# Side-chain replacements in a minibinder for a sigma-70 ECF-like protein

The target is a bacterial RNA polymerase sigma-70 ECF-like HTH domain-containing protein.

Target sequence: MDIGNRKHLFTTAAKLMRQVLVDRARAQTRDKRGGGQWQRVDLVEALGLPIEQDVELLDLDRALAELGELDERMATMVELRYFVGLEVGEVASLMEIDERTVYRDWAMARAWLKQRLA

Starting binder sequence: SEEVKKLLKLLKKFMERLAEIGKLLYSKKIDDKAFNKLYKAFEKQFQKFYKAAKEGNPEAAIKAIEKALEVLEDFYKKNQ

The predicted pose of the binder on its target:
């Protein structure tokens, strides 16, 4: 059973998307074009990410790195939800944890990120 | 900028298809051999994308994502 390969494919894709978007945001900041900030609507609607707050990508990237230092599983779950757009059951299946744990971790991650990004 | 717009459009489509595969894997029993074939093909394109990005070669980066998308679409069609 190669369940690790399934998780790796999705997490690798999520990290690739994250890296591309971060690199673009940094390039625009370096060019000093209108502050280099992305409108929250552009990020959410273009990528279909399940986020309800106005969030700047570079701040999200920093917060996710900090979250990963505290709880790698929780940070990975956020990456799968934000950058791939997976639902709770799909995340639970990939990470081999029950859905109740995913719901709890998601609620905690959202609360932590909201506090960190406020 | 036009190349960046094309890359982002391709990445969005790629992530949408990847999410559909996630749903497929959740709802169906997919053969591990079939999935590992997908994984190896994806890993190959990821390495090409990373190299192209490091070298500042946007055409090669776009091509790698286009091929990765083809691999995902073929897998989805065969396994839905």
């Amino acid at each position: 059973m190669d369940i690790g390969n399934r998780k790796h494919l999705f997490t690798t894709a999520a990290k690739l998307m994250r890296q591309v978007l971060v690199d673009r945001a940094r390039a625009q900041t370096r060019d000093k074009r209108g502050g280099g900030q992305w409108q929250r609507v552009d990020l959410v609607e273009a990528l279909g990410l399940p986020i309800e707050q106005d969030v700047e990508l570079l701040d999200l990237d920093r917060a996710l790195a900090e979250l990963g230092e505290l709880d790698e599983r929780m940070a990975t779950m956020v990456e799968l939800r934000y950058f791939v757009g997976l639902e709770v059951g799909e995340v639970a299946s990939l990470m081999e944890i029950d859905e109740r744990t995913v719901y709890r971790d998601w609620a905690m991650a959202r609360a932590w990120l909201k506090q960190r990004l406020a | 900028s036009e190349e960046v717009k094309k890359l982002l459009k391709l990445l969005k489509k790629f992530m949408e298809r990847l999410a559909e595969i996630g749903k497929l894997l959740y709802s169906k029993k997919i053969d591990d051999k079939a999935f590992n074939k997908l994984y190896k093909a994806f890993e190959k394109q990821f390495q090409k994308f990373y190299k192209a990005a490091k070298e500042g070669n946007p055409e090669a980066a776009i091509k790698a994502i286009e091929k990765a998308l083809e691999v995902l679409e073929d897998f989805y069609k065969k396994n839905q």

Every structure and binding effect described here is a computational prediction, not a measurement.

## The binder's second and third helices

The first mutant carries L38→V in the binder's second helix, where the leucine rests against the target's L9. For the binder in complex with the target, this is predicted to be an affinity-reducing change. Valine makes no lasting contact with the target, probably because it is a carbon shorter and cannot reach L9. The starting sequence remains the best design so far.

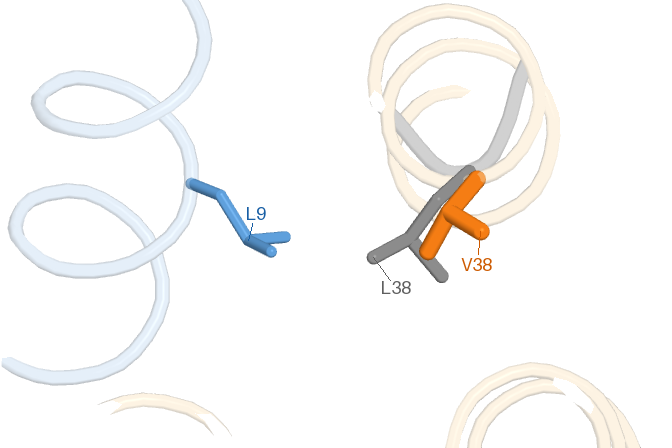
L38→V beside the target's L9, with the old side chain in gray, the new one in orange and the target in blue. The close-ups each come from a single predicted structure, whose polar contacts are dashed; a bond that most other predictions lack is treated as absent in the text.

In the third helix, I65→V shortens a binder side chain that has no steady contact with the target. The prediction is a probable improvement. Valine makes no steady contact either, although the binder's A19 now meets the target's V84. A small adjustment in how the helices pack may be responsible, but the contacts do not establish this. V65 is carried forward.

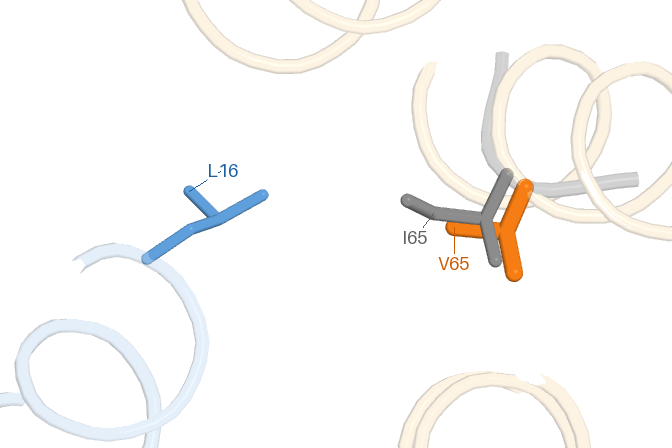
I65→V, shown with the target's L16.

E43→R reverses a charge on the second helix, at a glutamate with no regular partner on the target. Introduced into the best design so far, it produces a large loss in predicted binding. The mutant cannot be placed reliably on the target, so there are no new contacts to read. A positive charge may be unwelcome near the target's H8. E43 stays.

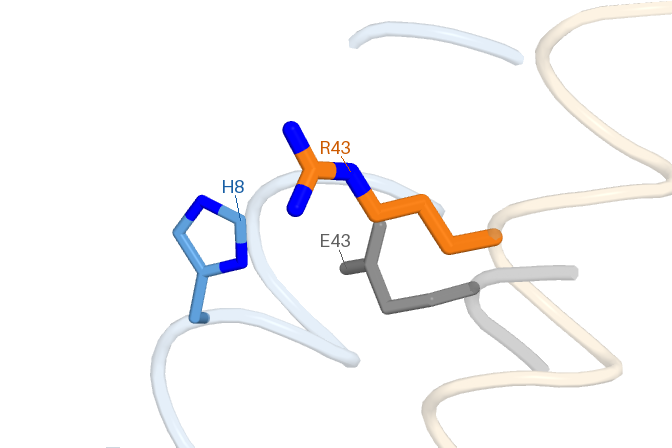
E43→R, shown with the target's H8.

## The patch around the target's F10, and a distant binder loop

The replacement L25→R alters a first-helix leucine that lies against the target's R6 and F10. It is expected to weaken binding severely, and no dependable bound structure emerges. Arginine would bring a positive charge next to the target's R6 and take a nonpolar partner away from F10, either of which could explain the loss. Leucine is retained.

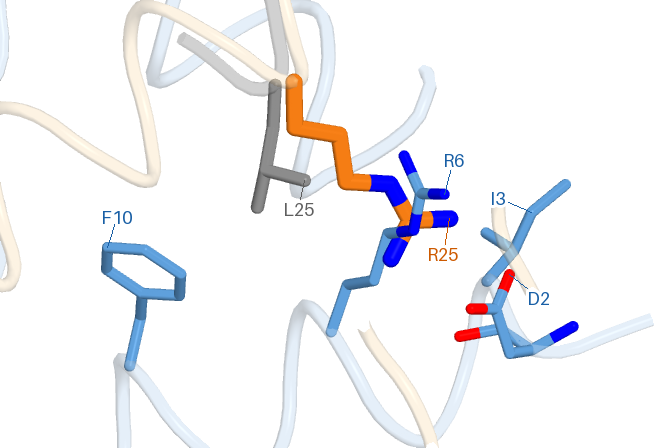
L25→R, laid onto the earlier design's pose, with the target's D2, I3, R6 and F10.

N57→D puts a negative charge in a binder loop, where the asparagine does not engage the target. In the modelled complex, this is an affinity-neutral change. Aspartate also stays clear of the target, while the binder's L11 loses its contact with the target's M17. The loop is probably too remote for its charge to matter, and the replacement is not kept.

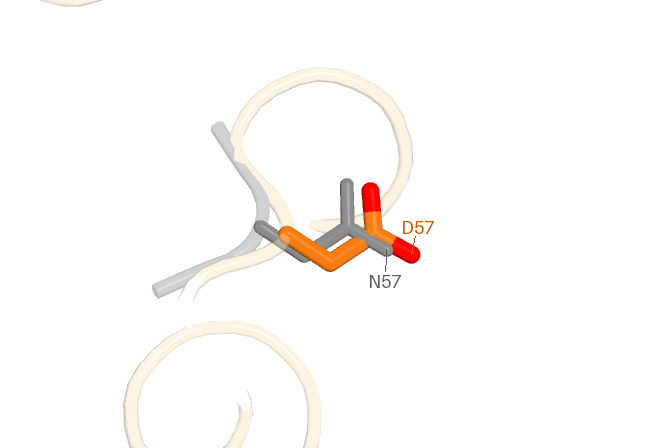
N57→D, with no target residue close enough to be drawn.

L25→I exchanges the leucine against the target's R6 and F10 for its isomer. The prediction is a probable impairment, and a large one. Isoleucine still touches both residues, but the binder's I21 leaves the target's F10, its I30 loses a backbone hydrogen bond to the target's R6, and its Y39 leaves the target's H8. Branching closer to the backbone seems to disturb the surrounding fit, so hydrophobicity alone may not suffice here. L25 stays.

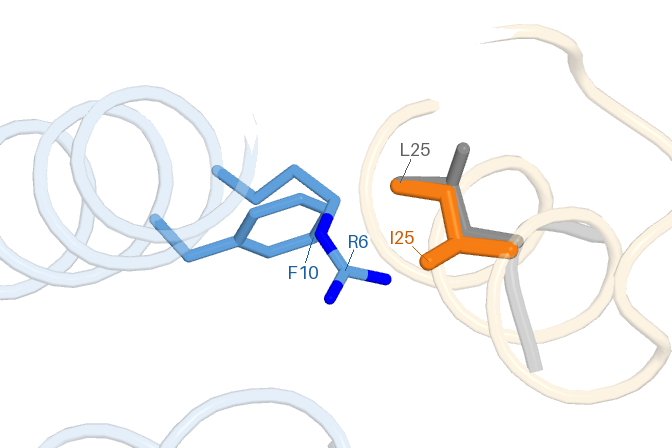
L25→I beside the target's R6 and F10.

L18→F enlarges a first-helix residue nestled among the target's L9, F10 and V84. Placed in the best design so far, it produces a steep loss in computed binding. No trustworthy arrangement of the complex is found. The likely reason is that a rigid aromatic ring needs more room than this hydrophobic site offers, and the mutant is set aside.

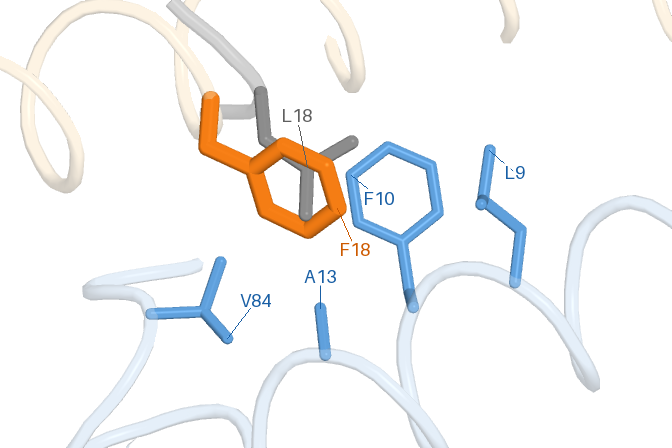
L18→F among the target's L9, F10, A13 and V84.

## The rim of the interface

Near the binder's N terminus, V4→L lengthens a side chain that leans on the target's R24. It is expected to leave binding about as it is. Leucine holds no steady contact with the target, which suggests that the valine's contact contributes little. The design keeps V4.

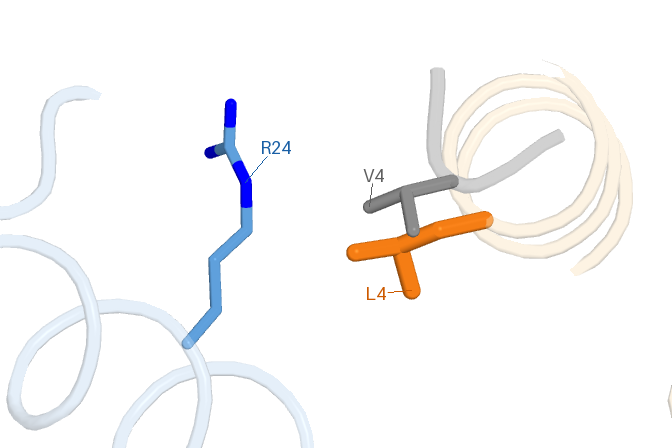
V4→L, shown with the target's R24.

E43→K puts lysine in place of the second-helix glutamate, which still lacks a steady target partner. For the complex, this is predicted to be a strongly affinity-reducing change. As with arginine, the binder has no reliable position on the target. The two results together point to positive charge as the problem at this site, though no contacts are available to confirm it. Lysine is rejected.

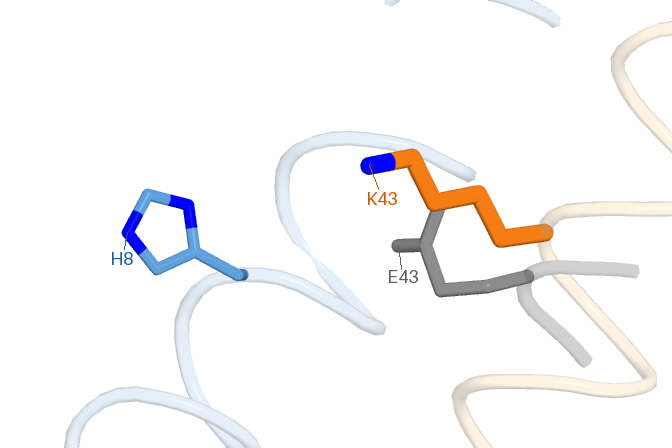
E43→K, shown with the target's H8.

Y26→F removes the hydroxyl from a binder tyrosine that lies across the target's G89, E90 and S93 and hydrogen-bonds to its E99. The computed outcome is a probable impairment of large size, with the bound arrangement left uncertain. Because the ring is preserved, the hydroxyl appears to be what suits tyrosine to this polar, acidic surface. Y26 is retained.

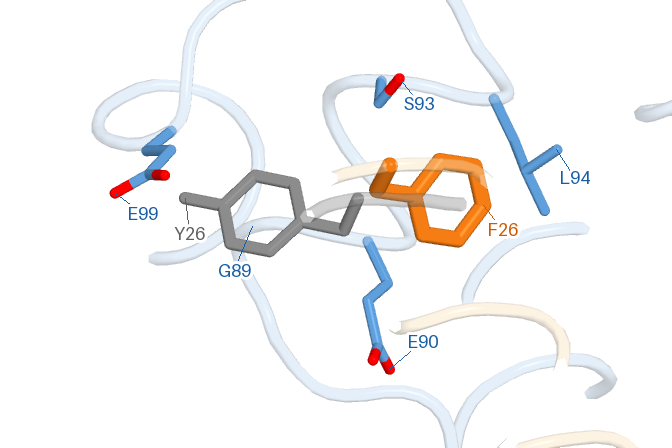
Y26→F with the target's G89, E90, S93, L94 and E99.

## Along the binder's first and second helices

L11→V trims a first-helix leucine that sits against the target's M17 and V20. Introduced into the best design so far, it produces a loss in predicted binding. Valine keeps M17 but trades V20 for the target's L21. Elsewhere the binder's V4, L7 and F14 pick up the target's W38, R24 and L16, respectively, while its M15, L18 and A19 let go of the target's A13, L9 and V84. The shorter side chain probably forces a less favorable packing along the helix, and L11 stays.

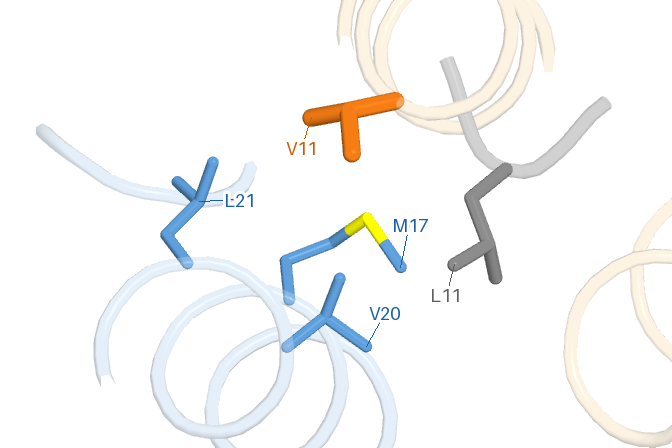
L11→V beside the target's M17, V20 and L21.

K23→E reverses the charge of a binder lysine that only grazes the target's E90. It is expected to weaken binding greatly. Glutamate grazes E90 too, but the binder shifts on the target, and its L11 and A19 lose the target's M17 and V84. Repulsion between the acidic side chains is a plausible cause, since charges can act without close packing. K23 is kept.

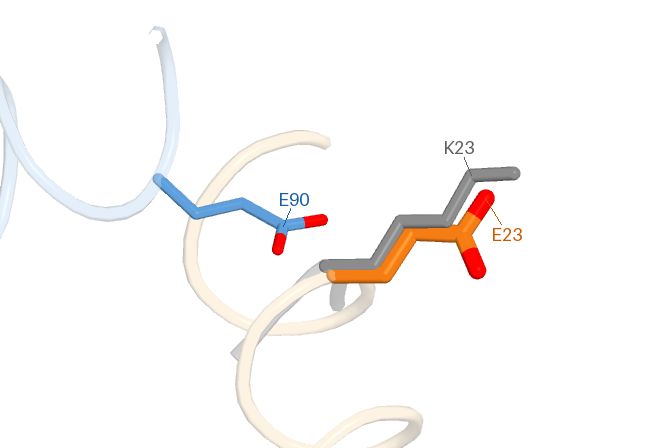
K23→E near the target's E90.

E43→M gives the second helix a flexible, uncharged side chain where glutamate makes no lasting target contact. In the modelled complex, this is an affinity-enhancing change. Methionine settles against the target's H8 and T12. The first helix also adjusts: the binder's L7 gains the target's R24 and its L8 gains the target's A46 and L47, while its M15, L18 and A19 lose the target's A13, L9 and V84. Methionine probably succeeds by offering a reach like that of lysine or arginine without their charge. M43 joins V65 in the best design so far.

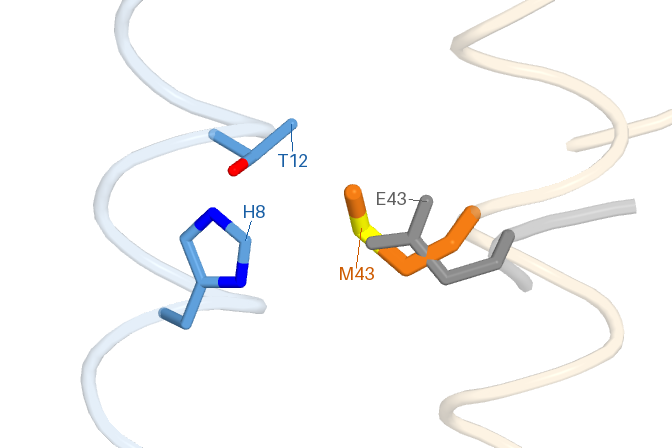
E43→M beside the target's H8 and T12.

L11→F places a ring where the binder's leucine now touches the target's M17, V20, L21 and L47. The prediction is a probable and severe impairment. Phenylalanine keeps only M17, and the binder's F14 parts from the target's A13. The ring seems too broad and stiff for this site, showing how a larger side chain can end up touching less. Leucine remains.

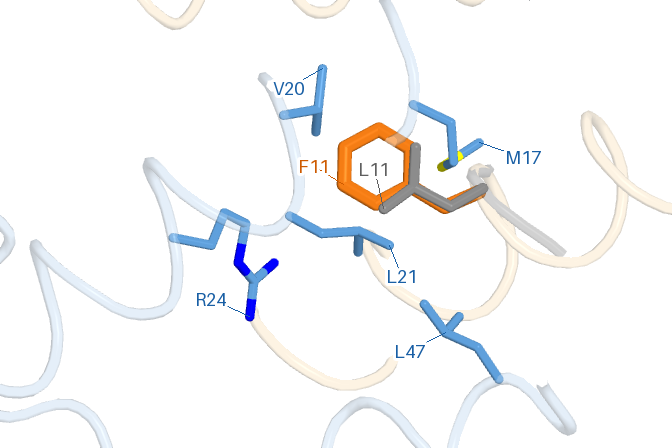
L11→F with the target's M17, V20, L21, R24 and L47.

Y39→T replaces a second-helix tyrosine that covers the target's N5, H8 and L9 and hydrogen-bonds to H8. Made in the best design so far, it produces a large loss in computed binding. The mutant has no well-defined place on the target. Threonine is probably too short to stand in for tyrosine, and it is also less suited to a helix. Y39 stays.

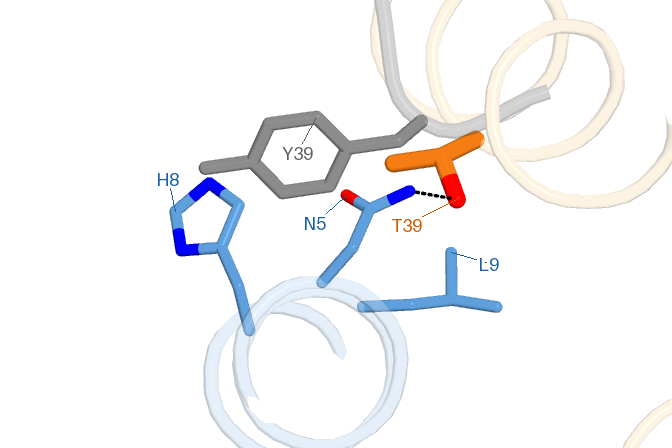
Y39→T beside the target's N5, H8 and L9.

L11→M substitutes an unbranched chain for the binder's leucine among the target's M17, V20, L21 and L47. It is expected to leave binding much as it is. Methionine holds all of these partners except L21, and the backbone of the binder's L25 gains a hydrogen bond to the target's R6. Being flexible and close to leucine in size, methionine can probably fill a space that valine and phenylalanine fit poorly. With no clear gain, the design keeps L11.

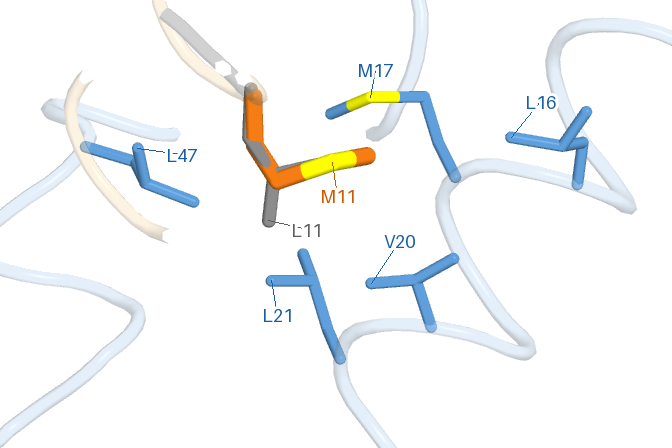
L11→M with the target's L16, M17, V20, L21 and L47.

## Around the target's A13 and V84

F42→R exchanges a second-helix phenylalanine, which presses against the target's L9 and A13, for a charged residue. For the binder in complex with the target, this is predicted to be a sharply affinity-reducing change. No convincing bound structure is obtained. Burying a charge against two nonpolar side chains would strip it of water and offer nothing in return, which probably compounds the loss of the ring. F42 is retained.

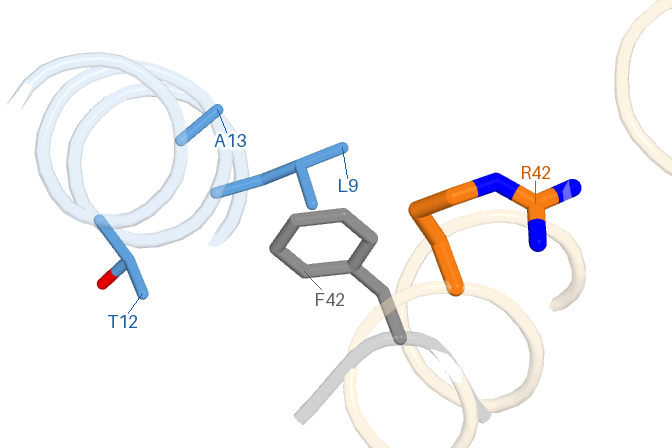
F42→R with the target's L9, T12 and A13.

L18→V shortens the binder leucine that now lies against the target's F10, A13 and V84. The computed outcome is a probable wash. Valine reaches the same partners, and the binder's D32 gains a hydrogen bond to the backbone of the target's M1. Set beside the phenylalanine mutant, this suggests that the site accepts a smaller aliphatic side chain more readily than a bulkier ring. L18 stays.

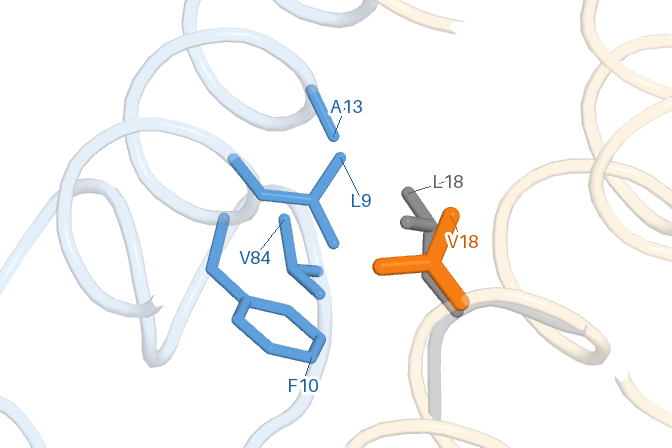
L18→V among the target's L9, F10, A13 and V84.

M15→R brings a positive charge to the binder's first helix, where methionine touches the target's M17 and L49. Introduced into the best design so far, it produces a gain in predicted binding. Arginine keeps both partners, extends to the target's F83 and V84, and hydrogen-bonds to the backbone of the target's Y82. The backbone of the binder's L25 also gains a hydrogen bond to the target's R6, while the binder's F14 leaves the target's A13 and its Y26 loses the hydrogen bond to the target's E99. Arginine's hydrocarbon stem probably takes over the packing role of methionine while its tip finds a polar partner. R15 is carried forward.

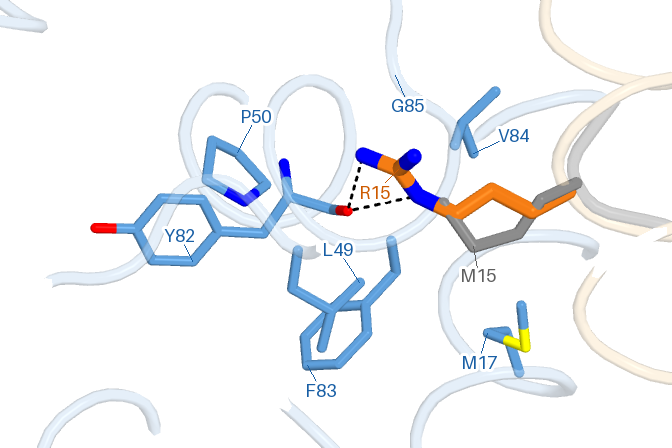
M15→R with the target's M17, L49, P50, Y82, F83, V84 and G85.

## The whole interface

The best design overall combines M15→R, E43→M and I65→V. It is predicted to bind far better than the starting design, and its interface is modelled with confidence.

Final binder sequence: SEEVKKLLKLLKKFRERLAEIGKLLYSKKIDDKAFNKLYKAFMKQFQKFYKAAKEGNPEAAIKAVEKALEVLEDFYKKNQ

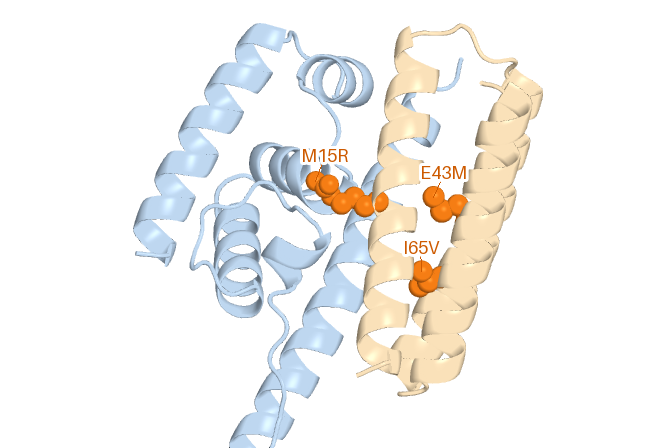
The final complex, with the target in pale blue, the binder in pale orange and the side chains that differ from the start as orange spheres.

The predictions favor a largely nonpolar face, formed by the binder's first two helices, that covers the target from N5 to R24. On the first helix, position 11 suits leucine or methionine and position 18 leucine or valine, while position 25 prefers leucine even to isoleucine. On the second, L38, Y39 and F42 surround the target's L9, and an uncharged methionine at position 43 adds packing on the target's H8 and T12. The binder's F14, F46 and F49 meet the target's L16 but are untested. Valine is preferred to isoleucine at position 65 and also touches L16 in the final complex, though the reason for its advantage is unclear.

Polar groups are favored where the target can answer them: arginine at binder position 15, within reach of the backbone of the target's Y82, and tyrosine at position 26. The tyrosine hydroxyl appears important, although its hydrogen bond to the target's E99 is absent from the final model.

The predictions argue against positive charge at binder positions 25, 42 and 43, and against negative charge at position 23, beside the target's E90. They also disfavor aromatic bulk at positions 11 and 18, and side chains that branch close to the backbone at positions 11, 25, 38 and 39.